# Shaping a minibinder against a cereal cystatin domain

A tryptophan stands out at this site, on a short helix near the start of the target chain, close to a strand whose backbone is open for pairing. The target is a cystatin domain-containing protein from Triticeae, and the binder has 71 residues.

Target sequence: GKKWMGEEVMLAFEKYKEGKSQFKDVVDYGLDELQHQCFSMESDDHTFHHFNFTVKMKKSDGDWSSTPYFAEVKEIYGRKYYSCYELSSYDDGHCNACKN

Starting binder: NKFKITEDEAEDFIIGMKVLMKILKKMGYKLPPVVANQDKDGNFDLYVAENMTEKDVEEIIEFGREISELQ

Modelled complex:
């Protein structure tokens, strides 16, 4: 259920955030909304999950704000690989592998 | 083929299909890829091979549920 989805996107976000100076003044953050997901199963050892989600963040000198992100969680031969990027007005986060 | 399933059914489907793909691979068979997209209501549009039926999908979901209940 929700544990499966929420934990994966926040792990992806935390890896994306690590070491980036644009987040240095963030004092609190968390999952705001899980908006959309899709998955692809190419085989038992090649699976892909894609998530559109928002993260709420509070900076030391500001109020809470919410920012949209895209995350991919790949499982390849039992190992998970995480990627995440911020969405812009020109990128809705849908990938071709997950499209109808 | 395309089938609408609930979010809970999708979780069970992933569990069941993963085990099924593994079993069949050991027997020398490879199932075609599966793709699913979540719609605005939270349900999934599931895209499967054209020879896979609604009953096949239901059985895979049930299989996944049985596996998850053993944990």
């Amino acid at each position: 259920g929700k544990k499966w989805m929420g934990e994966e996107v926040m792990l992806a976000f935390e890896k994306y955030k690590e070491g980036k100076s644009q987040f240095k003044d963030v004092v609190d953050y968390g999952l705001d909304e899980l908006q959309h997901q899709c998955f692809s199963m190419e085989s038992d050892d090649h699976t892909f999950h894609h998530f559109n989600f928002t993260v709420k963040m509070k900076k030391s000198d500001g109020d809470w704000s919410s920012t949209p992100y895209f995350a991919e969680v790949k499982e390849i031969y039992g190992r998970k690989y995480y990627s995440c990027y911020e969405l812009s007005s020109y990128d809705d986060g849908h990938c071709n592998a997950c499209k109808n | 083929n395309k089938f609408k399933i609930t979010e809970d059914e999708a979780e069970d489907f992933i569990i069941g299909m993963k085990v099924l793909m593994k079993i069949l691979k050991k027997m020398g068979y490879k199932l075609p890829p599966v793709v699913a997209n979540q719609d605005k209501d939270g349900n999934f549009d599931l895209y499967v091979a054209e020879n896979m039926t609604e009953k096949d999908v239901e059985e895979i979901i049930e299989f996944g549920r049985e596996i998850s209940e053993l944990q």

Every structure and binding outcome here is computed, not measured. At the start, the binder's second strand pairs with target residues Gln37 to Met41, while its first helix reaches from target Trp4 to target Asp44 and Asp45. Each candidate is compared with the template, the best design so far. Residues belong to the binder unless marked as the target's.

## Candidate 1

Q: Is the predicted effect of Lys22 to Thr and Val34 to Lys on affinity positive, negative or null?

A: Negative, so the template stays. Val34 shares a backbone hydrogen bond with target Met41, which Lys34 fails to keep, and the shorter Thr22 hardly reaches target Asp44. Valine favors strands, so replacing it may loosen the pairing.

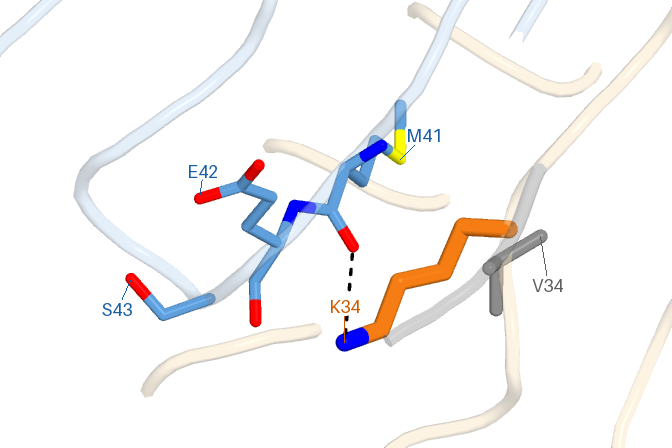
Val34 to Lys near target Met41, Glu42 and Ser43, with the old side chain gray, the new one orange and target residues blue. Dashes in these pictures mark polar contacts in a single prediction; the text follows the consensus of the predictions, so the two can differ.

## Candidate 2

Q: What happens to modelled binding when the binder carries Glu11 to Tyr and Ala36 to Gly?

A: It improves, and this becomes the template. Tyr11 still rests on target Trp4 but drops the hydrogen bond to target Gly1. Gly36 keeps its backbone bond to target Phe39 while giving up side-chain packing there. Asn37 trades target Cys98 for a hydrogen bond to target His36. These contacts do not clearly explain the gain.

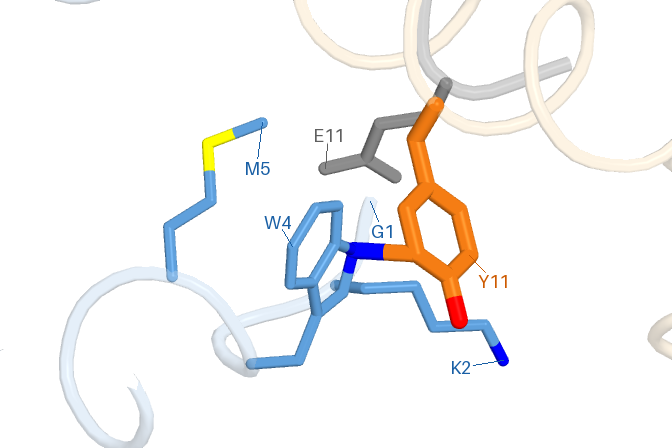
Glu11 to Tyr near target Gly1, Lys2, Trp4 and Met5.

## Candidate 3

Q: Are Tyr11 to Glu and Phe44 to Leu neutral for predicted binding?

A: No, they are beneficial, and both carry forward. The restored Glu11 now hydrogen-bonds with target Trp4 and Met5 through backbone atoms, plausibly suiting the start of that helix. Leu44 covers target Gln37 and Phe39 as phenylalanine did, and Ile14 and Ile15 now reach target Trp4. The smaller leucine may let the surfaces settle together.

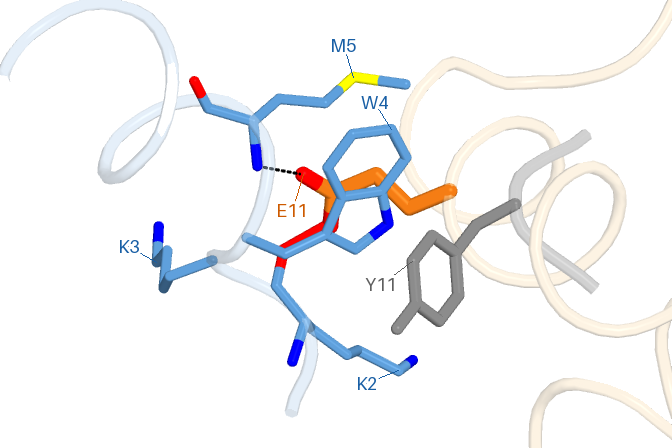
Tyr11 to Glu near target Lys2, Lys3, Trp4 and Met5.

## Candidate 4

Q: With Glu7 to Ala, Lys25 to Arg, Lys30 to His and Ser68 to Leu, would you expect a stronger or weaker binder?

A: Stronger, by prediction, and all four enter the template. Leu68 packs against target Trp4, and Val34 gains target Phe39. Ala7 loses a hydrogen bond to target Gln37, His30 loses the bonds to target Glu42, and Arg25 keeps a salt bridge to target Asp44 but not Asp45. Added hydrophobic packing may outweigh these polar losses, though no edit is isolated.

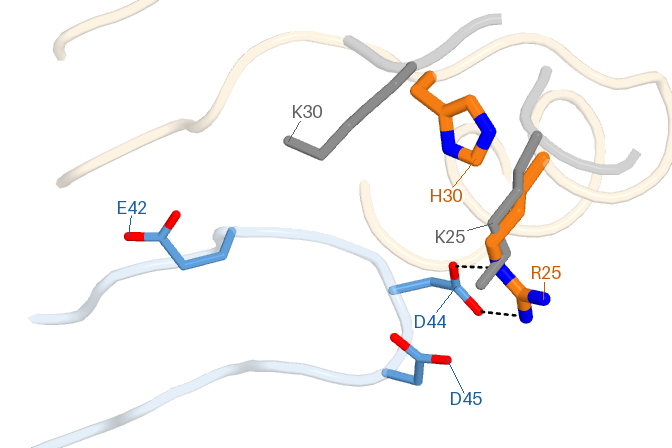
Lys25 to Arg and Lys30 to His near target Glu42, Asp44 and Asp45.

## Candidate 5

Q: What do Met27 to Arg and Ile60 to Val do to the computed strength of the complex?

A: Nothing notable, and the template stays. Neither helix position touches the target consistently, before or after, which probably explains the tolerance.

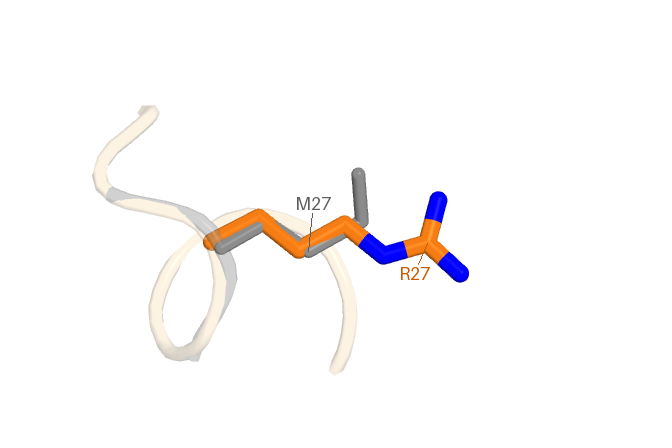
Met27 to Arg, with no target residue close enough to draw.

## Candidate 6

Q: Are Arg25 to Lys, Pro33 to Ala, Asn37 to Asp and Leu68 to Lys likely to hurt the interaction?

A: Yes, the predicted harm is large, and they are discarded. Lys68 leaves target Trp4, Glu11 loses its hydrogen bonds to that helix, and Ala33 only grazes target Glu42. Lys25 regains target Asp45 and Asp37 bonds to target His36, but these apparently cannot replace the lost contacts.

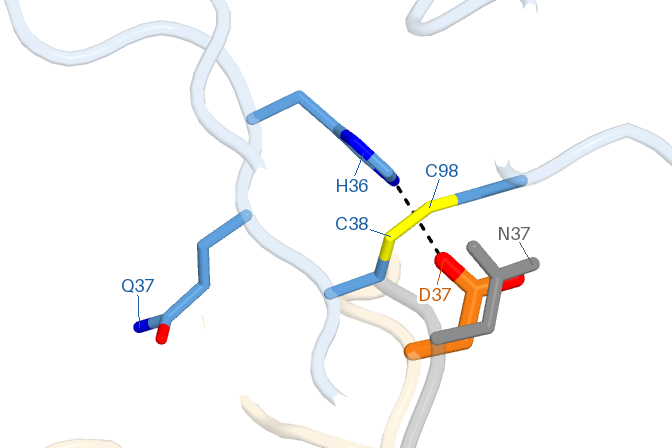
Asn37 to Asp near target His36, Gln37, Cys38 and Cys98.

## Candidate 7

Q: Is the computed effect of Ile15 to Phe, Lys22 to Arg, Gly36 to Val and Leu46 to Ala positive, negative or null?

A: Strongly negative, so the template holds. Ala46 no longer reaches target Phe39, and Val34 and Leu44 lose it too, although Val36 keeps its backbone bond. Phe15 scarcely meets target Trp4. Losing cover on both rings probably outweighs the new salt bridge from Arg22 to target Asp44.

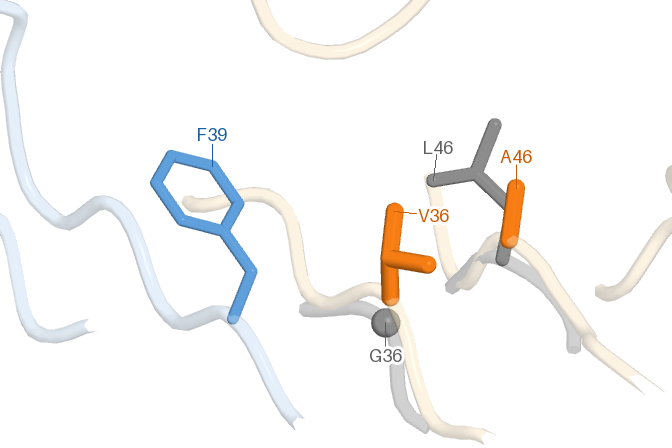
Gly36 to Val and Leu46 to Ala near target Phe39.

## Candidate 8

Q: What happens to predicted binding with Asn37 to Asp and Glu66 to Arg?

A: It stays level, and the template is unchanged. The similarly sized Asp37 still lies against target Cys38 and adds a hydrogen bond to target His36, while position 66 stays off the interface. Asp37 therefore seems an unlikely cause of the drop in candidate 6.

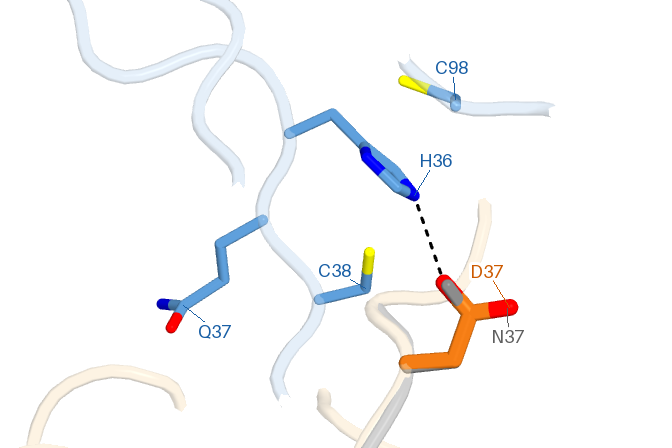
Asn37 to Asp beside target His36, Gln37, Cys38 and Cys98.

## Candidate 9

Q: Are Ala10 to Val, Ile15 to Val, Met21 to Leu and Leu31 to Met neutral for modelled binding?

A: No, they are very detrimental, and none is kept. Leu21 preserves methionine's contacts, and Met31 remains peripheral. Val10 gains target Met5, but Val15 loses target Trp4 and Glu11 loses its hydrogen bonds there. The trouble may lie in a shifted fit against the target's short helix.

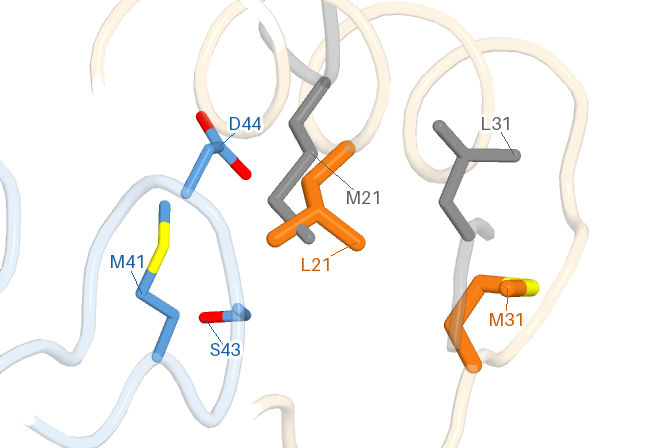
Met21 to Leu and Leu31 to Met near target Met41, Ser43 and Asp44.

## Candidate 10

Q: Would Pro32 to Gly and Val35 to Thr give a stronger or weaker predicted binder?

A: Neither; it is comparable, and the template stays. Threonine shares valine's branched shape and still sits against target Ser40. Gly32 only brushes target Glu42, and Ile14 slips off target Met41 at no evident cost.

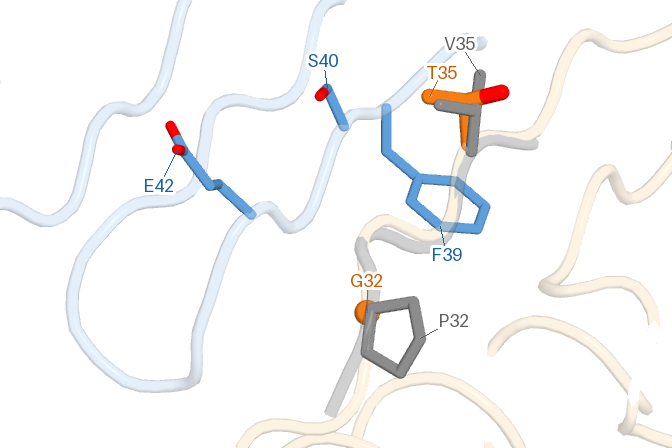
Val35 to Thr and Pro32 to Gly near target Phe39, Ser40 and Glu42.

## Candidate 11

Q: What do Asp8 to His and Gln38 to His do to the modelled strength of the complex?

A: They weaken it greatly and are dropped. Gln38 makes several hydrogen bonds with target His36 and Gln37, whereas His38 keeps only the backbone pairing with the latter. A rigid ring probably cannot mimic glutamine's flexible amide. Position 8 had little contact to lose, but neighboring Glu11 also loses its bonds to target Trp4 and Met5.

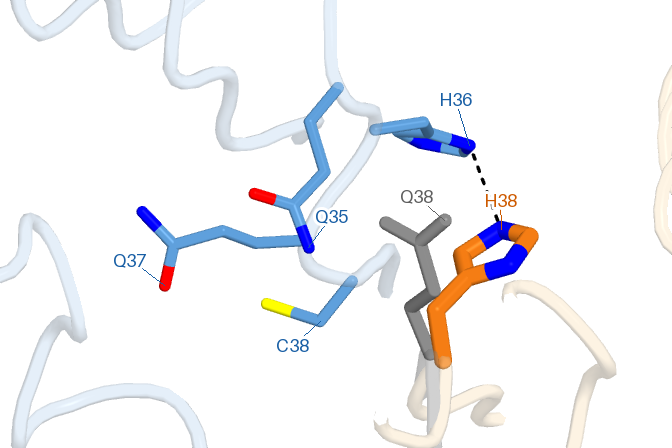
Gln38 to His near target Gln35, His36, Gln37 and Cys38.

## Candidate 12

Q: Should we expect Leu44 to Lys and Leu46 to Tyr to hurt the interaction?

A: Yes, severely in the prediction, so the template stands. Lys44 abandons target Gln37 and Phe39 for the backbone of target Leu34. Tyr46 retains target Phe39 and bonds to target Gln37. Even so, the patch seems better served by two leucines than by charged and polar replacements.

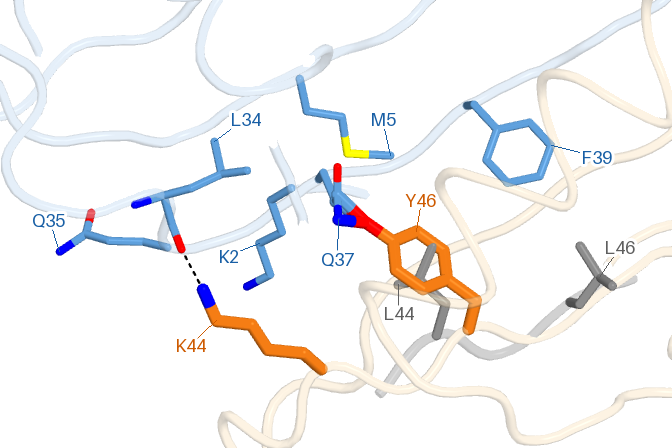
Leu44 to Lys and Leu46 to Tyr near target Leu34, Gln37 and Phe39, with the old binder laid onto the new pose.

## Candidate 13

Q: Is the predicted effect of Gly36 to Leu and Asn37 to Asp positive, negative or null?

A: Strongly negative, and neither is kept. Leu36 adds packing on target Phe39, but Val34 loses that ring, and Val35 and Asp37 slip off target Ser40 and Cys38. Since Asp37 was tolerated in candidate 8, bulk at position 36 probably pries the strands apart.

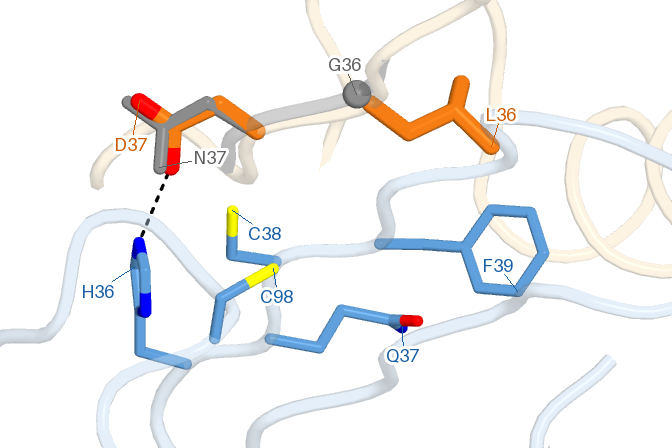
Asn37 to Asp and Gly36 to Leu near target His36, Cys38 and Phe39.

## Candidate 14

Q: What happens to computed binding with Lys18 to Arg and Pro33 to Arg?

A: It deteriorates sharply, so the template remains. Arg18 keeps the salt bridge to target Glu75 but stops packing on target Met41 and Asp44, and it approaches target Lys80, which may repel it. Arg33 gains bonds to target Ser40 and Glu42, though it lacks proline's rigidity.

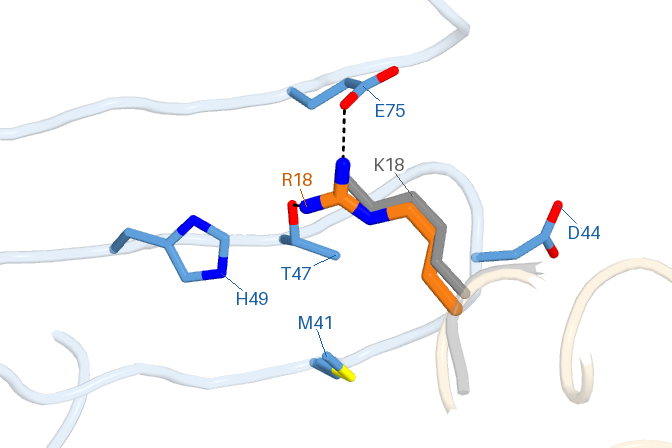
Lys18 to Arg near target Met41, Asp44, Thr47 and Glu75.

## Candidate 15

Q: Are Met21 to Arg and Val35 to Asn neutral for predicted binding?

A: No, they are detrimental and are set aside. Met21 spans target Met41, Ser43 and Asp44; Arg21 keeps only the first, adding a bond to the backbone of target Glu42. Lys18 and Lys22 also lose their packing on target Asp44, while Asn35 retains target Ser40. Position 21 seems to need nonpolar filling despite the acids nearby.

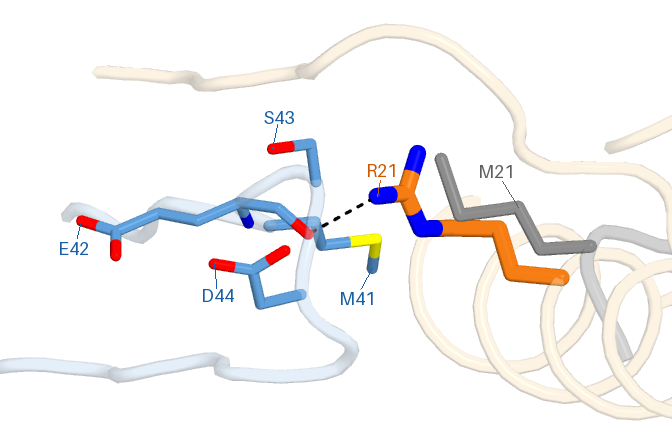
Met21 to Arg near target Met41, Glu42, Ser43 and Asp44.

## Candidate 16

Q: Would Val35 to Thr, Asn37 to Asp, Leu44 to Phe and Ile60 to Val make a stronger or weaker binder in the model?

A: Weaker, so the template stays. Phe44 still covers target Gln37 and Phe39, but Val34 loses target Phe39 and Glu11 loses its bond to target Met5. The other three edits each appeared in neutral candidates, which casts suspicion on the larger ring.

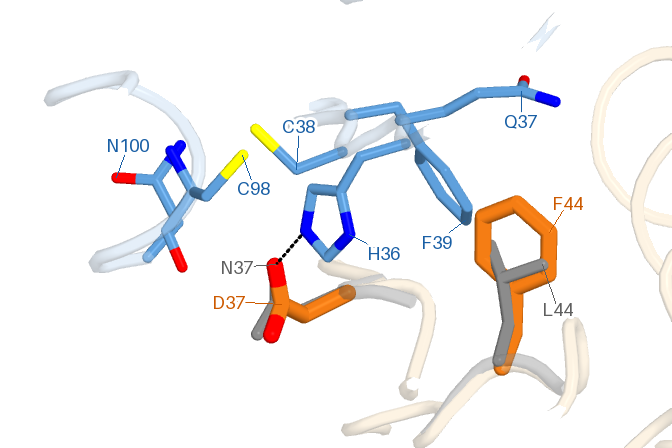
Asn37 to Asp and Leu44 to Phe near target His36, Gln37, Cys38 and Phe39.

## Candidate 17

Q: What do Glu11 to Leu and Leu44 to Val do to the predicted strength of the complex?

A: They weaken it greatly and are not adopted. Leu11 packs on target Trp4 and Met5 but makes none of glutamate's hydrogen bonds. Val44, apparently too short, hardly reaches target Phe39. Either loss could matter.

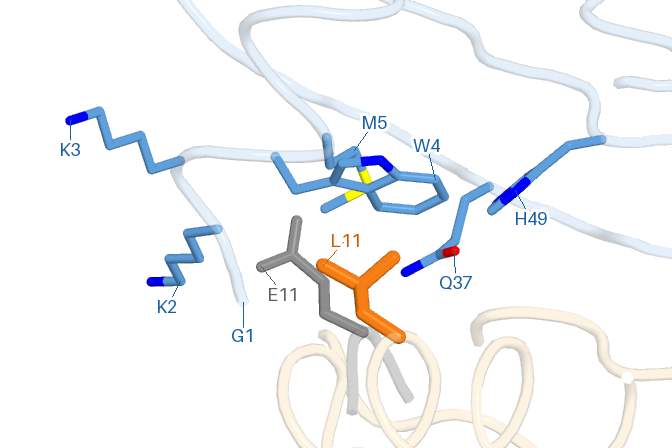
Glu11 to Leu near target Gly1, Lys3, Trp4 and Met5.

## Candidate 18

Q: Are Ile15 to Val and Leu44 to Phe likely to hurt the interaction?

A: Yes, predicted binding falls, and the template stays. Both residues keep their partners, yet Val34 again loses target Phe39 and Glu11 its bond to target Met5. The echo of candidate 16 suggests that Phe44 disturbs the fit.

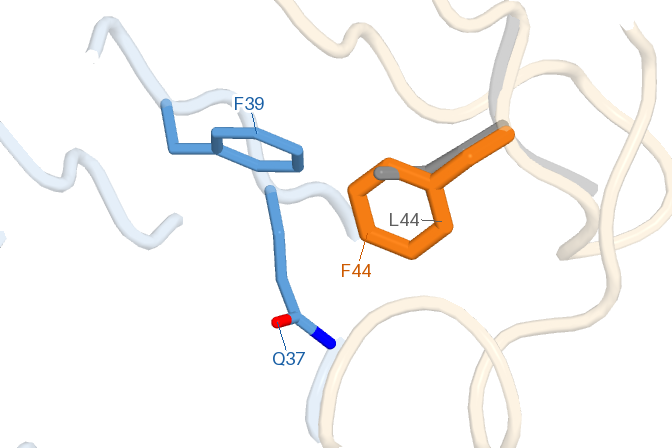
Leu44 to Phe near target Gln37 and Phe39.

## What this target wants

The best design is candidate 4, with a confidently modelled interface and far better predicted binding than the start. It carries Ala7, Arg25, His30, Gly36, Leu44 and Leu68.

Final binder: NKFKITADEAEDFIIGMKVLMKILRKMGYHLPPVVGNQDKDGNLDLYVAENMTEKDVEEIIEFGREILELQ

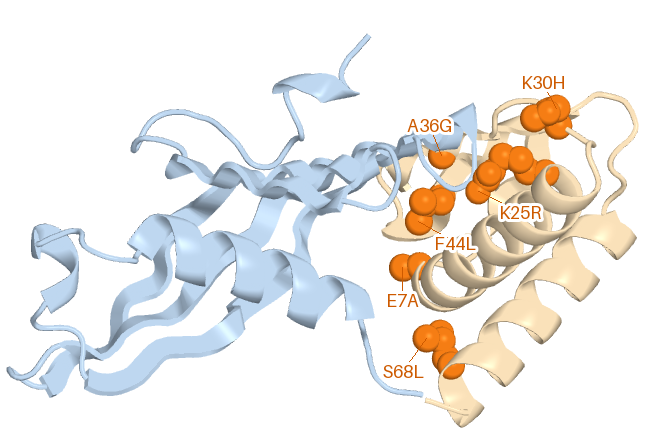
The final complex, with the target pale blue, the binder pale orange and side chains that differ from the start as orange spheres.

The predictions favor a closely paired strand, with Val34, a tiny Gly36 and Gln38 bonding along target His36 to Met41. Around target Phe39 they favor medium-sized hydrophobic side chains, especially Leu44 and Leu46. At target Trp4 they favor Ile14, Ile15 and Leu68 for packing, with Glu11 supplying hydrogen bonds. Near target Met41 and Asp44, they favor Met17 and Met21 for nonpolar contact, flanked by Lys18 and Arg25 bridging to target Glu75 and Asp44.

Most edits came in groups, so individual preferences remain inferences. The predictions argue against bulk at 36, charge at 21, 34 or 44, a ring at 38, anything much larger or smaller than leucine at 44, and extra salt bridges bought by giving up close packing.